A tryptophan on a β-strand is the landmark of this site, lying near a leucine-proline pair and loops rich in acidic side chains. The target was a yeast cell wall synthesis Kre9/Knh1-like N-terminal domain-containing protein from Monosporascus, and the binder was a helical minibinder of 80 residues. All structures and outcomes here came from model predictions, not from experiments.

Target sequence: MRVFTLSTALMAAASTVLASGASLPAFAITEPTEDCRVVVDKPFHIKWTTPSNGSDKVTVSLAGGKTPETLLPCGVISSNINDVGHMQWDVKAYKPLDGSAWECPEAWNDLANNIFGIKIVTEADKAEHWSAHFNITQS

Starting binder: MPLTEEQKRERRELYVDMFGSQKRHYLRQHGAEGSEAADALLEEYKAVRANHSDREVAGDIAEEFFARLKAIVEAYRAAQ

In silico complex, binder last:
């Protein structure tokens, strides 16, 4: 490792700390982005930055709808997993286990006309974090 | 099969929960967590939604209320 690279990193880090949103929620979902290729029945890696050292928990869920402002729940992808900044999502629809009426079946049955978002809840403070909105396509 | 009245109530609660979630995220993104007007807007949304479980109406209501939320946040930030 060259000393010049460390000096450059420190300068960038100082600027980032002073102006960066990384010090305010260091937690941020970085994938999916709106351009990511998310395909039914294919694995997709959800990724996020986090201040956690892996001891905190997150719950990851899917929402879908016709507009970003009208997303409805599509089900829990994983509950109470370690906050390690990534997980593999086997892209599929999730049914509610309690028999409740979920609106996502409409979005899932009409992928071309609906958009989706990933919600991650950090369990320690129950804060809700949203990904960019993305399309899901049929394989 | 038509939704029962309990299922209709649960659906209205889902709409309210999701609007609240997106509101809180939007406030966080824009440094507006202290906005009392945004909290009042959520209570107004709950009241309006109490009478509507129809998905068609739900979409129109949510879009209108989110547009109002954006205006509230703009005003809040301008006053800081």
């Amino acid at each position: 490792m060259r000393v010049f690279t460390l000096s450059t990193a420190l300068m960038a880090a100082a600027s980032t700390v002073l102006a960066s949103g990384a010090s305010l929620p260091a937690f941020a979902i970085t994938e999916p982005t709106e351009d990511c290729r998310v395909v039914v029945d294919k694995p997709f890696h959800i990724k996020w930055t986090t201040p956690s050292n892996g001891s905190d928990k997150v719950t990851v869920s899917l929402a879908g709808g016709k507009t970003p402002e009208t997303l409805l729940p599509c089900g829990v992808i994983s509950s109470n997993i370690n906050d390690v900044g990534h997980m593999q999502w086997d892209v599929k629809a999730y049914k509610p286990l309690d028999g409740s009426a979920w609106e996502c079946p409409e979005a899932w049955n009409d992928l071309a006309n609906n958009i989706f978002g990933i919600k991650i809840v950090t369990e320690a403070d129950k804060a809700e974090h949203w990904s960019a909105h993305f399309n899901i396509t049929q394989s | 099969m038509p939704l029962t009245e309990e299922q209709k109530r649960e659906r209205r609660e889902l709409y309210v929960d999701m609007f609240g979630s997106q509101k809180r995220h939007y406030l966080r993104q824009h440094g507006a967590e202290g906005s009392e007007a945004a909290d009042a807007l959520l209570e107004e949304y709950k009241a309006v939604r109490a009478n509507h479980s129809d998905r068609e109406v739900a979409g129109d209501i949510a879009e209108e209320f989110f547009a109002r939320l954006k205006a509230i946040v703009e005003a809040y930030r301008a006053a800081q």

At the start, binder helix 1 laid M18 against target A63, L72, P73 and W130, while binder S21, R24 and H25 gathered around target E128 and W130. Helix 3 rested against target E69, T70 and L72. Each mutant was built on and compared with the best design so far, called the parent sequence. Residues below are the binder's unless marked as the target's.

Q22R+G59E+A62M was predicted to bind far more tightly than the starting binder. In helix 1, R22 kept the glutamine's hydrogen bond to the backbone of target P68 and also lay against target W130, a good partner for arginine's flat, charged end. In helix 3, E59 reached target L72 where glycine had made no lasting contact, and M62 covered target T70 and L72 where alanine had met only the threonine. The longer side chains probably filled out the interface, though none could be credited alone. All three were carried forward.

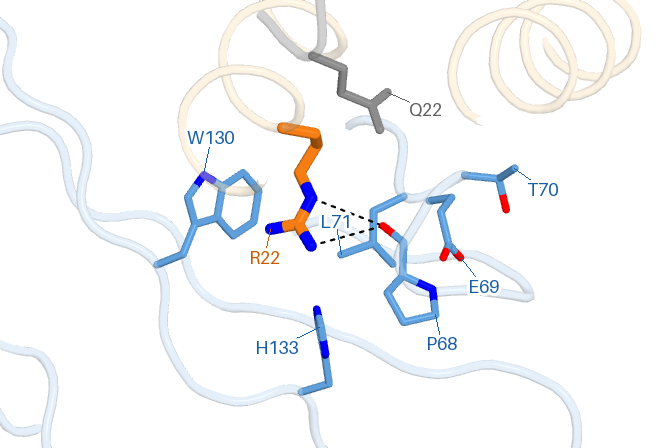
Q22R near target P68 and W130, with the old side chain in gray, the new one in orange and target residues in blue. Dashes in these pictures mark polar contacts in a single prediction; some don't hold up in repeat predictions, and the text doesn't count them.

For R11M+Y15F+F66S, the predicted effect was strongly negative. In the parent sequence, R11 only grazed target W102, Y15 leaned on target L72 and F66 rested against target E69. The mutant could not be placed reliably, so its contacts were unknown. Shrinking F66 to serine removed a broad packing surface, but the lost charge or hydroxyl on helix 1 may also have mattered.

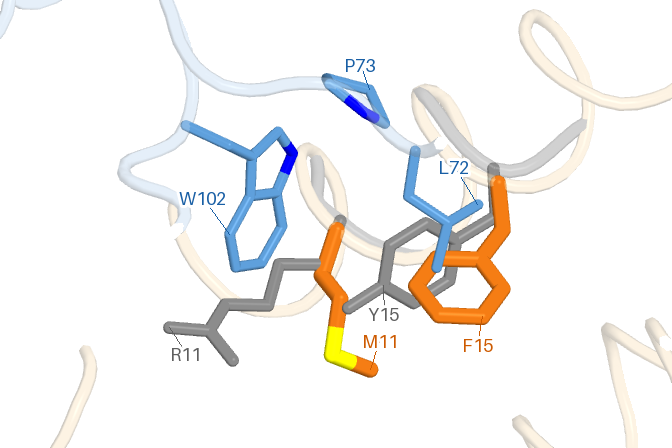
R11M+Y15F overlaid on the parent pose, with target L72, P73 and W102.

Y15L+R22K+R28M was predicted to diminish binding sharply. K22 preserved the arginine's contacts with target P68 and W130, and M28 gave up only a faint touch on target E128. L15 merely brushed target L72 and P73, suggesting that leucine lacked the tyrosine's reach. Elsewhere, R55 and A58 gained packing on target W102 and L72, respectively, but E59 came close to target E106, a potentially repulsive pairing of acids.

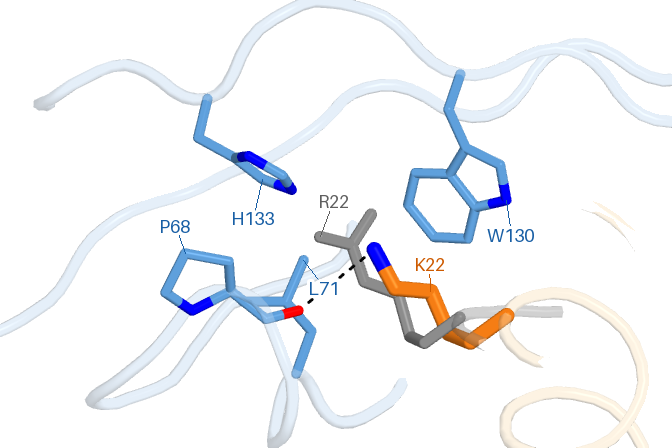
R22K beside target P68, L71 and W130.

With R22Q+L27A+E36P, the binder was predicted to bind much more weakly. Glutamine at 22 formed a hydrogen bond to the backbone of target L71, replacing the arginine's hold on target P68 and W130. Positions 27 and 36 had no stable target contact before or after. Losing the tryptophan contact was a plausible cause, although a proline in helix 2 could also have disturbed the fold.

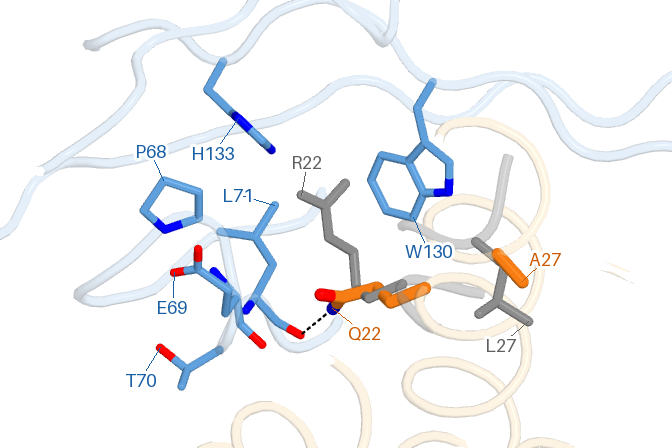
R22Q+L27A with target P68, L71 and W130.

L14V+R55Y+E63H had a large negative predicted effect. L14 had skimmed target P73, while R55 and E63 on helix 3 had sat against target L72 and T70, respectively. No dependable binding mode emerged for the mutant. A rigid, neutral tyrosine may have been a poor substitute for a flexible cation near the target's acidic loop, and valine is less comfortable in a helix than leucine.

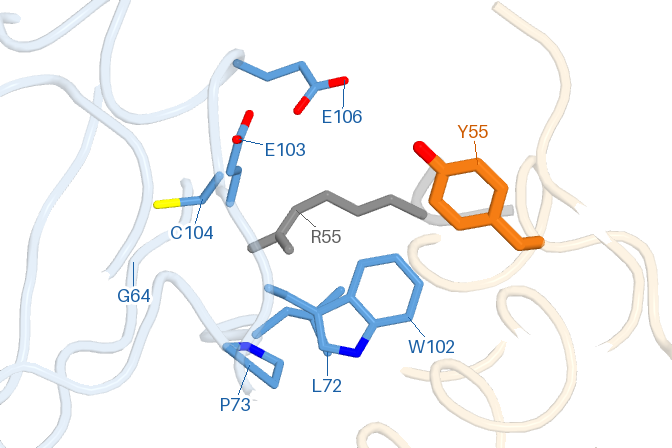
R55Y overlaid on the parent pose, among target L72, P73, E103 and E106.

The combination Y15V+S21E+H25V was predicted to diminish binding greatly, and its placement was uncertain. It removed the rings that had met target L72 (from Y15) and target W130 (from H25). S21 had hydrogen-bonded to target E128 and W130, so glutamate there would probably have pushed a negative charge toward another in a space suited to a small hydroxyl.

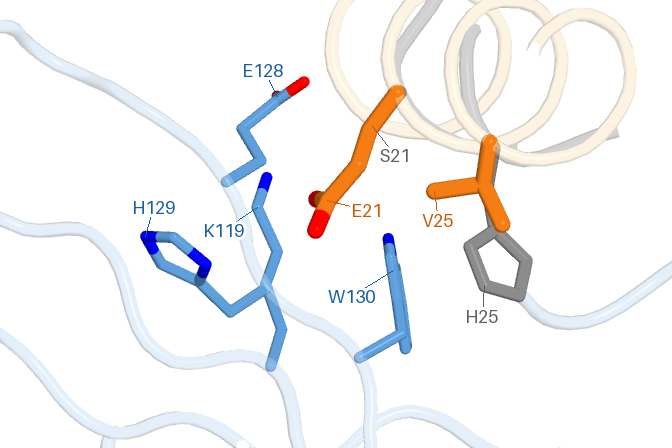
S21E+H25V on the parent pose, facing target K119, E128 and W130.

Much weaker binding was predicted for E59A+E63R+Q80L. E59 and E63 had lain against target L72 and T70, and neither replacement held a contact. The binder shifted, and R55 also came away from target L72, while position 80 remained off the interface. The glutamates may have been useful for the packing their side-chain carbons supplied, even on an acidic target.

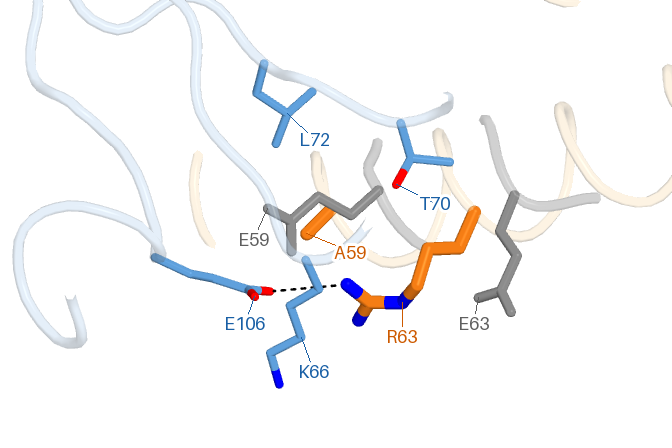
E59A+E63R with target K66, T70, L72 and E106.

R22V+M62F+F66K was predicted to bind far more weakly. All three original residues had engaged one stretch of the target: R22 at target P68, M62 at target T70 and L72, and F66 at target E69. The new complex was too uncertain to read. Valine's side chain could not have supplied the arginine's hydrogen bond, and any attraction between K66 and target E69 was apparently insufficient.

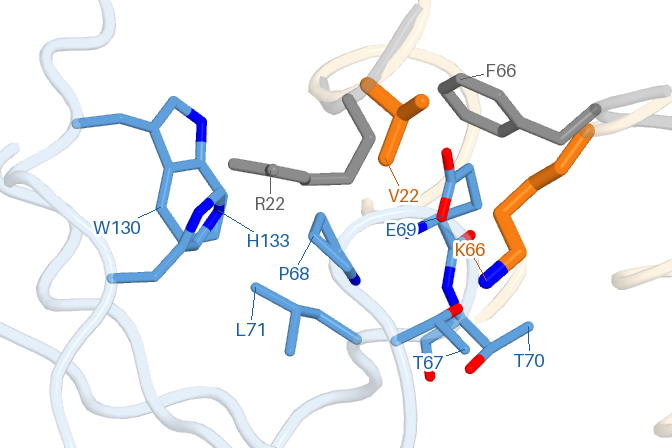
R22V+F66K superimposed on the parent pose, near target P68, E69 and W130.

The predicted effect of E10Q+E63A+F66M was heavily negative, with no trustworthy arrangement of the two chains. E10 had made no persistent contact, whereas E63 and F66 had covered target T70 and E69. Trimming one to a methyl group and taking the ring from the other probably thinned the face of helix 3 that met this loop.

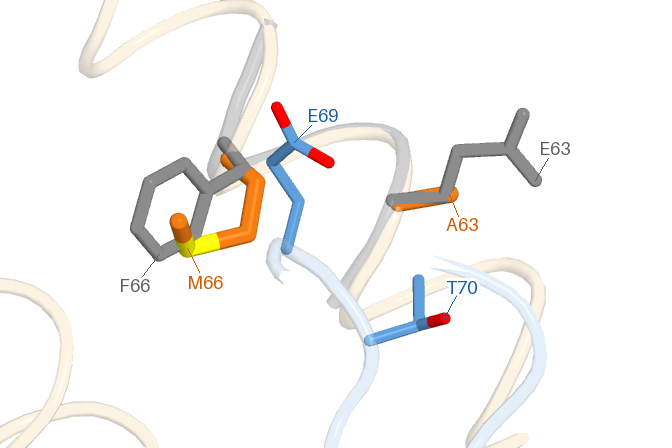
E63A+F66M on the parent pose, beside target E69 and T70.

R11V+R22I+S53L was predicted to diminish binding severely and gave no reliable pose. R11 had only a glancing contact with target W102, and S53, in a loop, had no steady partner. The clearest suspect was I22, whose branched hydrocarbon could not bond to the backbone of target P68 as arginine had. The mutant also shed two positive charges opposite an acidic surface.

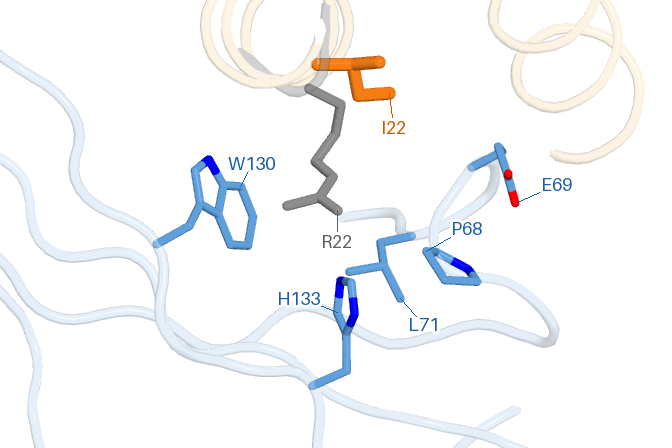
R22I overlaid on the parent pose, with target P68, L71 and W130.

E10R+L42F+Y76R was predicted to boost binding. R10 reached from helix 1 to lie against target D98, where glutamate had found no steady partner. Reversing the charge plausibly made this end of the helix more welcome beside the acidic loop. Further contacts appeared between L14 and target L97, between Y26 and target E69, and through a hydrogen bond from R55 to the backbone of target G64. Positions 42 and 76, in helices 2 and 3, stayed off the interface, but could have contributed indirectly. This mutant became the parent sequence.

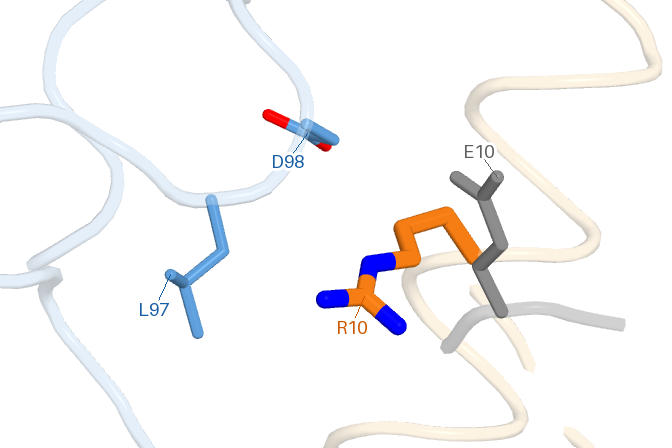
E10R next to target L97 and D98.

Against that new parent sequence, L14V+Y15I+R55S was predicted to bind much more weakly. By now R55 hydrogen-bonded to the backbone of target G64, L72 and P73 and formed a salt bridge with target E103. Y15 also bonded to that glutamate while covering target L72 and P73, and L14 met target L97. The mutant's contacts could not be assigned, but serine seemed too short to span the arginine's network, and isoleucine offered neither ring nor hydroxyl.

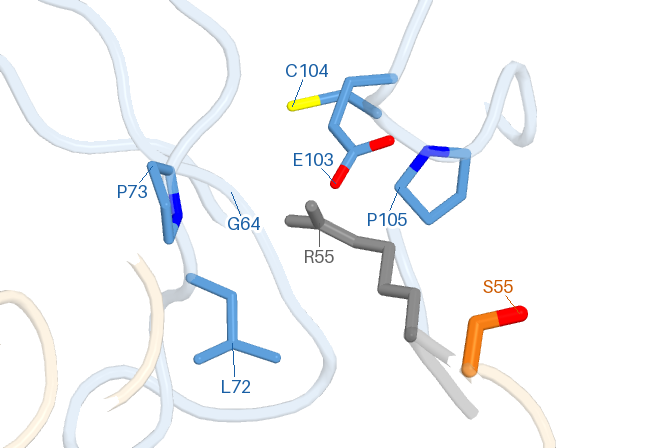
R55S on the parent pose, among target G64, L72, P73 and E103.

For Y15F+R22Y+F66I, the predicted effect was strongly negative, and the binding mode was unresolved. F15 lacked the hydroxyl that had bonded to target E103, and I66 lacked the flat face that had covered target E69. Tyrosine at 22 could in principle have packed against target W130, but perhaps not while also reaching the backbone of target P68, as arginine had.

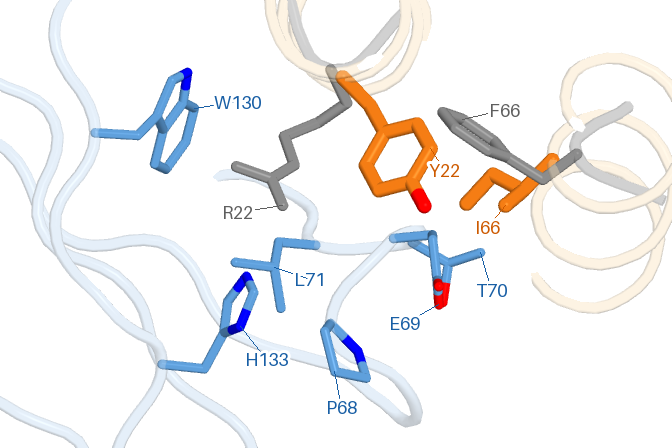
R22Y+F66I superimposed on the parent pose, with target P68, E69 and W130.

R22L+M62Y+F66N was predicted to diminish binding by a wide margin, leaving no credible placement. Leucine removed the group that had bonded to the backbone of target P68. Tyrosine put a stiff ring where methionine had lain across target T70 and L72, and asparagine offered target E69 less surface than phenylalanine. Any of these could have loosened the fit.

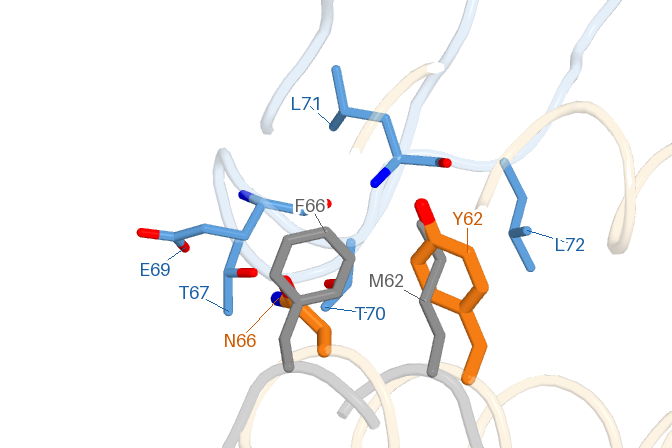
M62Y+F66N on the parent pose, against target E69, T70 and L72.

The mutant R24W+Y26M+E59R was predicted to bind far more weakly. Tryptophan could not replace the salt bridge from R24 to target E128, and the other mutations altered side chains that had packed against target E69 (Y26) and target L72 (E59). Without a dependable structure, the lost charge pair was only one candidate explanation.

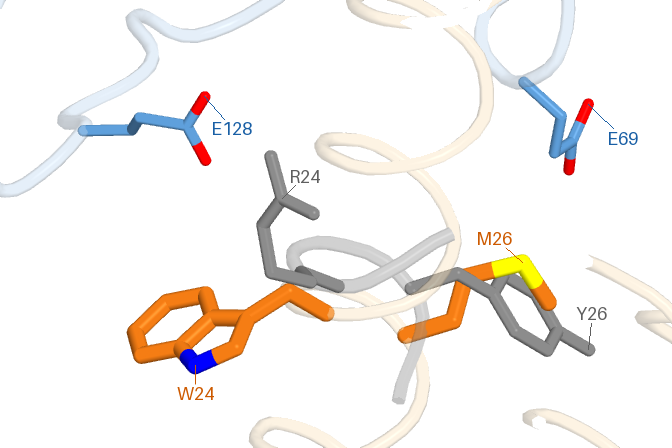
R24W+Y26M overlaid on the parent pose, with target E69 and E128.

Q7S+R11Y+H25V produced a large negative predicted effect and an uncertain complex. Q7 had only skirted target D98, G99 and S100. In this parent sequence, however, R11 formed salt bridges with target D98 and E103 and a hydrogen bond with target S100. Neutral tyrosine probably could not hold those acids together, and V25 lacked the ring that had rested on target W130.

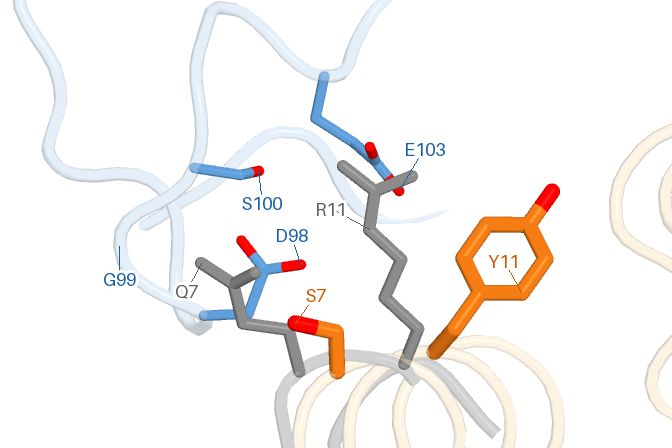
Q7S+R11Y on the parent pose, near target D98, S100 and E103.

R22Q+K23F+E59G was predicted to diminish binding steeply. Q22 again bonded to the backbone of target L71 and stayed packed against that residue, but let go of target P68 and W130. G59 lost target L72, and position 23 had no stable partner either way. Y26 also left target E69, and R55 lost its bonds to the backbone of target G64 and L72. Positions 22 and 59 may therefore have helped seat the rest of the interface.

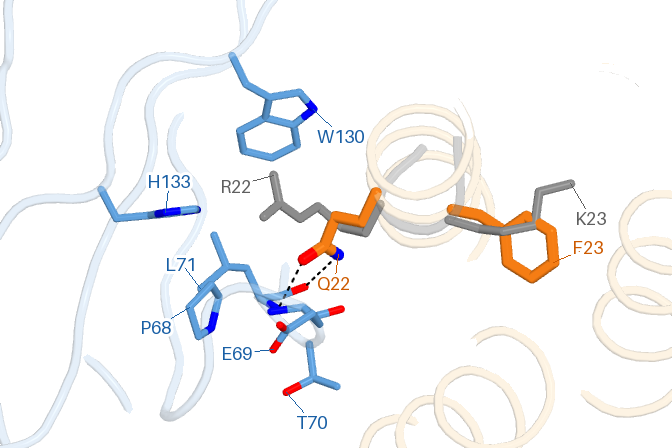
R22Q+K23F with target P68, L71 and W130.

With Q7Y+R11H+M62N, predicted binding was far weaker, and no pose could be trusted. Histidine, shorter and mostly neutral, was unlikely to maintain the salt bridges from R11 to target D98 and E103. Polar asparagine seemed a poor match for target L72, which M62 had covered along with target T70. Y7 added bulk where glutamine had scarcely met the target.

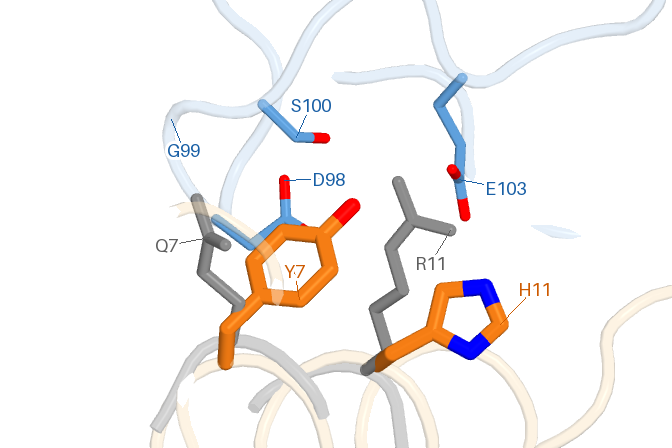
Q7Y+R11H superimposed on the parent pose, beside target D98, S100 and E103.

L14F+E59W+M62H was predicted to bind much more weakly. Rings replaced three flexible side chains that had fitted against target L97 (L14), target L72 (E59) and target T70 and L72 (M62). Crowding was a reasonable guess, but the mutant's position was too doubtful for contacts to confirm it.

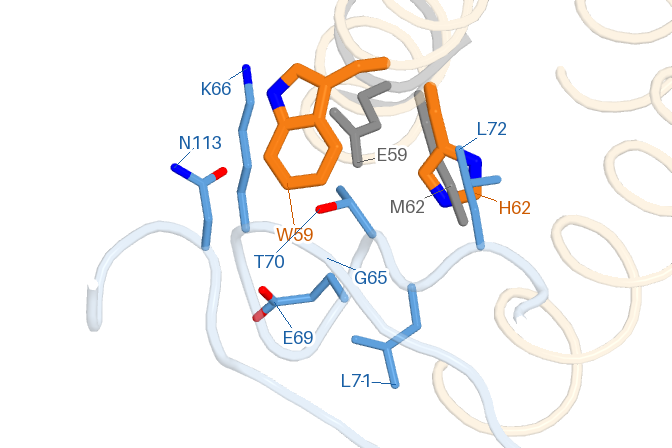
E59W+M62H on the parent pose, around target K66, T70 and L72.

The best design overall carried E10R+Q22R+L42F+G59E+A62M+Y76R. It was predicted to bind far more tightly than the starting binder, with a confidently modelled interface.

Final binder: MPLTEEQKRRRRELYVDMFGSRKRHYLRQHGAEGSEAADALFEEYKAVRANHSDREVAEDIMEEFFARLKAIVEARRAAQ

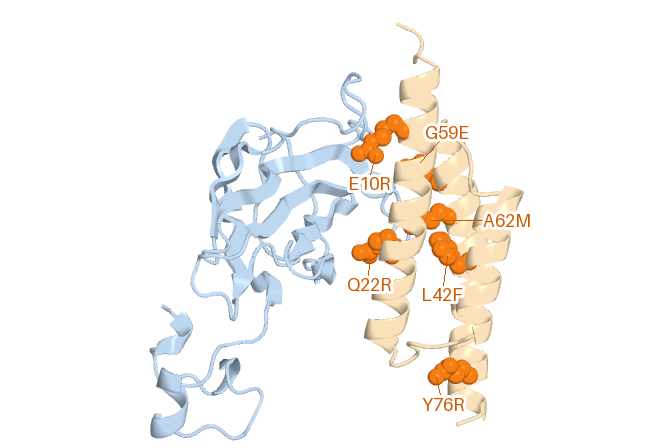
The whole final complex, with the target in pale blue, the binder in pale orange and side chains that differ from the start as orange spheres.

The predictions favored a binder that surrounded the target's hydrophobic residues and answered its acids with arginine. Target L72 was covered by Y15, M18, R55, E59 and M62, mostly long, flexible side chains, and target W130 by M18, R22 and the ring of H25, with the small hydroxyl of S21 bonding alongside. Arginine suited positions 22 and 55, where it combined packing with hydrogen bonds to the target backbone, and positions 10, 11 and 24, which met target D98, E103 and E128. Aromatic Y26 and F66 joined K70 around target E69, and L14 covered target L97.

The predictions disfavored mutants that replaced the arginines at 11, 22, 24 or 55, exchanged Y15, H25 or F66, put an acid at 21, or placed short side chains or rings at 59 and 62. Extra positive charge was no general remedy, since mutants with R59, R63 or K66 all fared badly. Because every mutation came with two others, these preferences are best treated as inferences from combinations.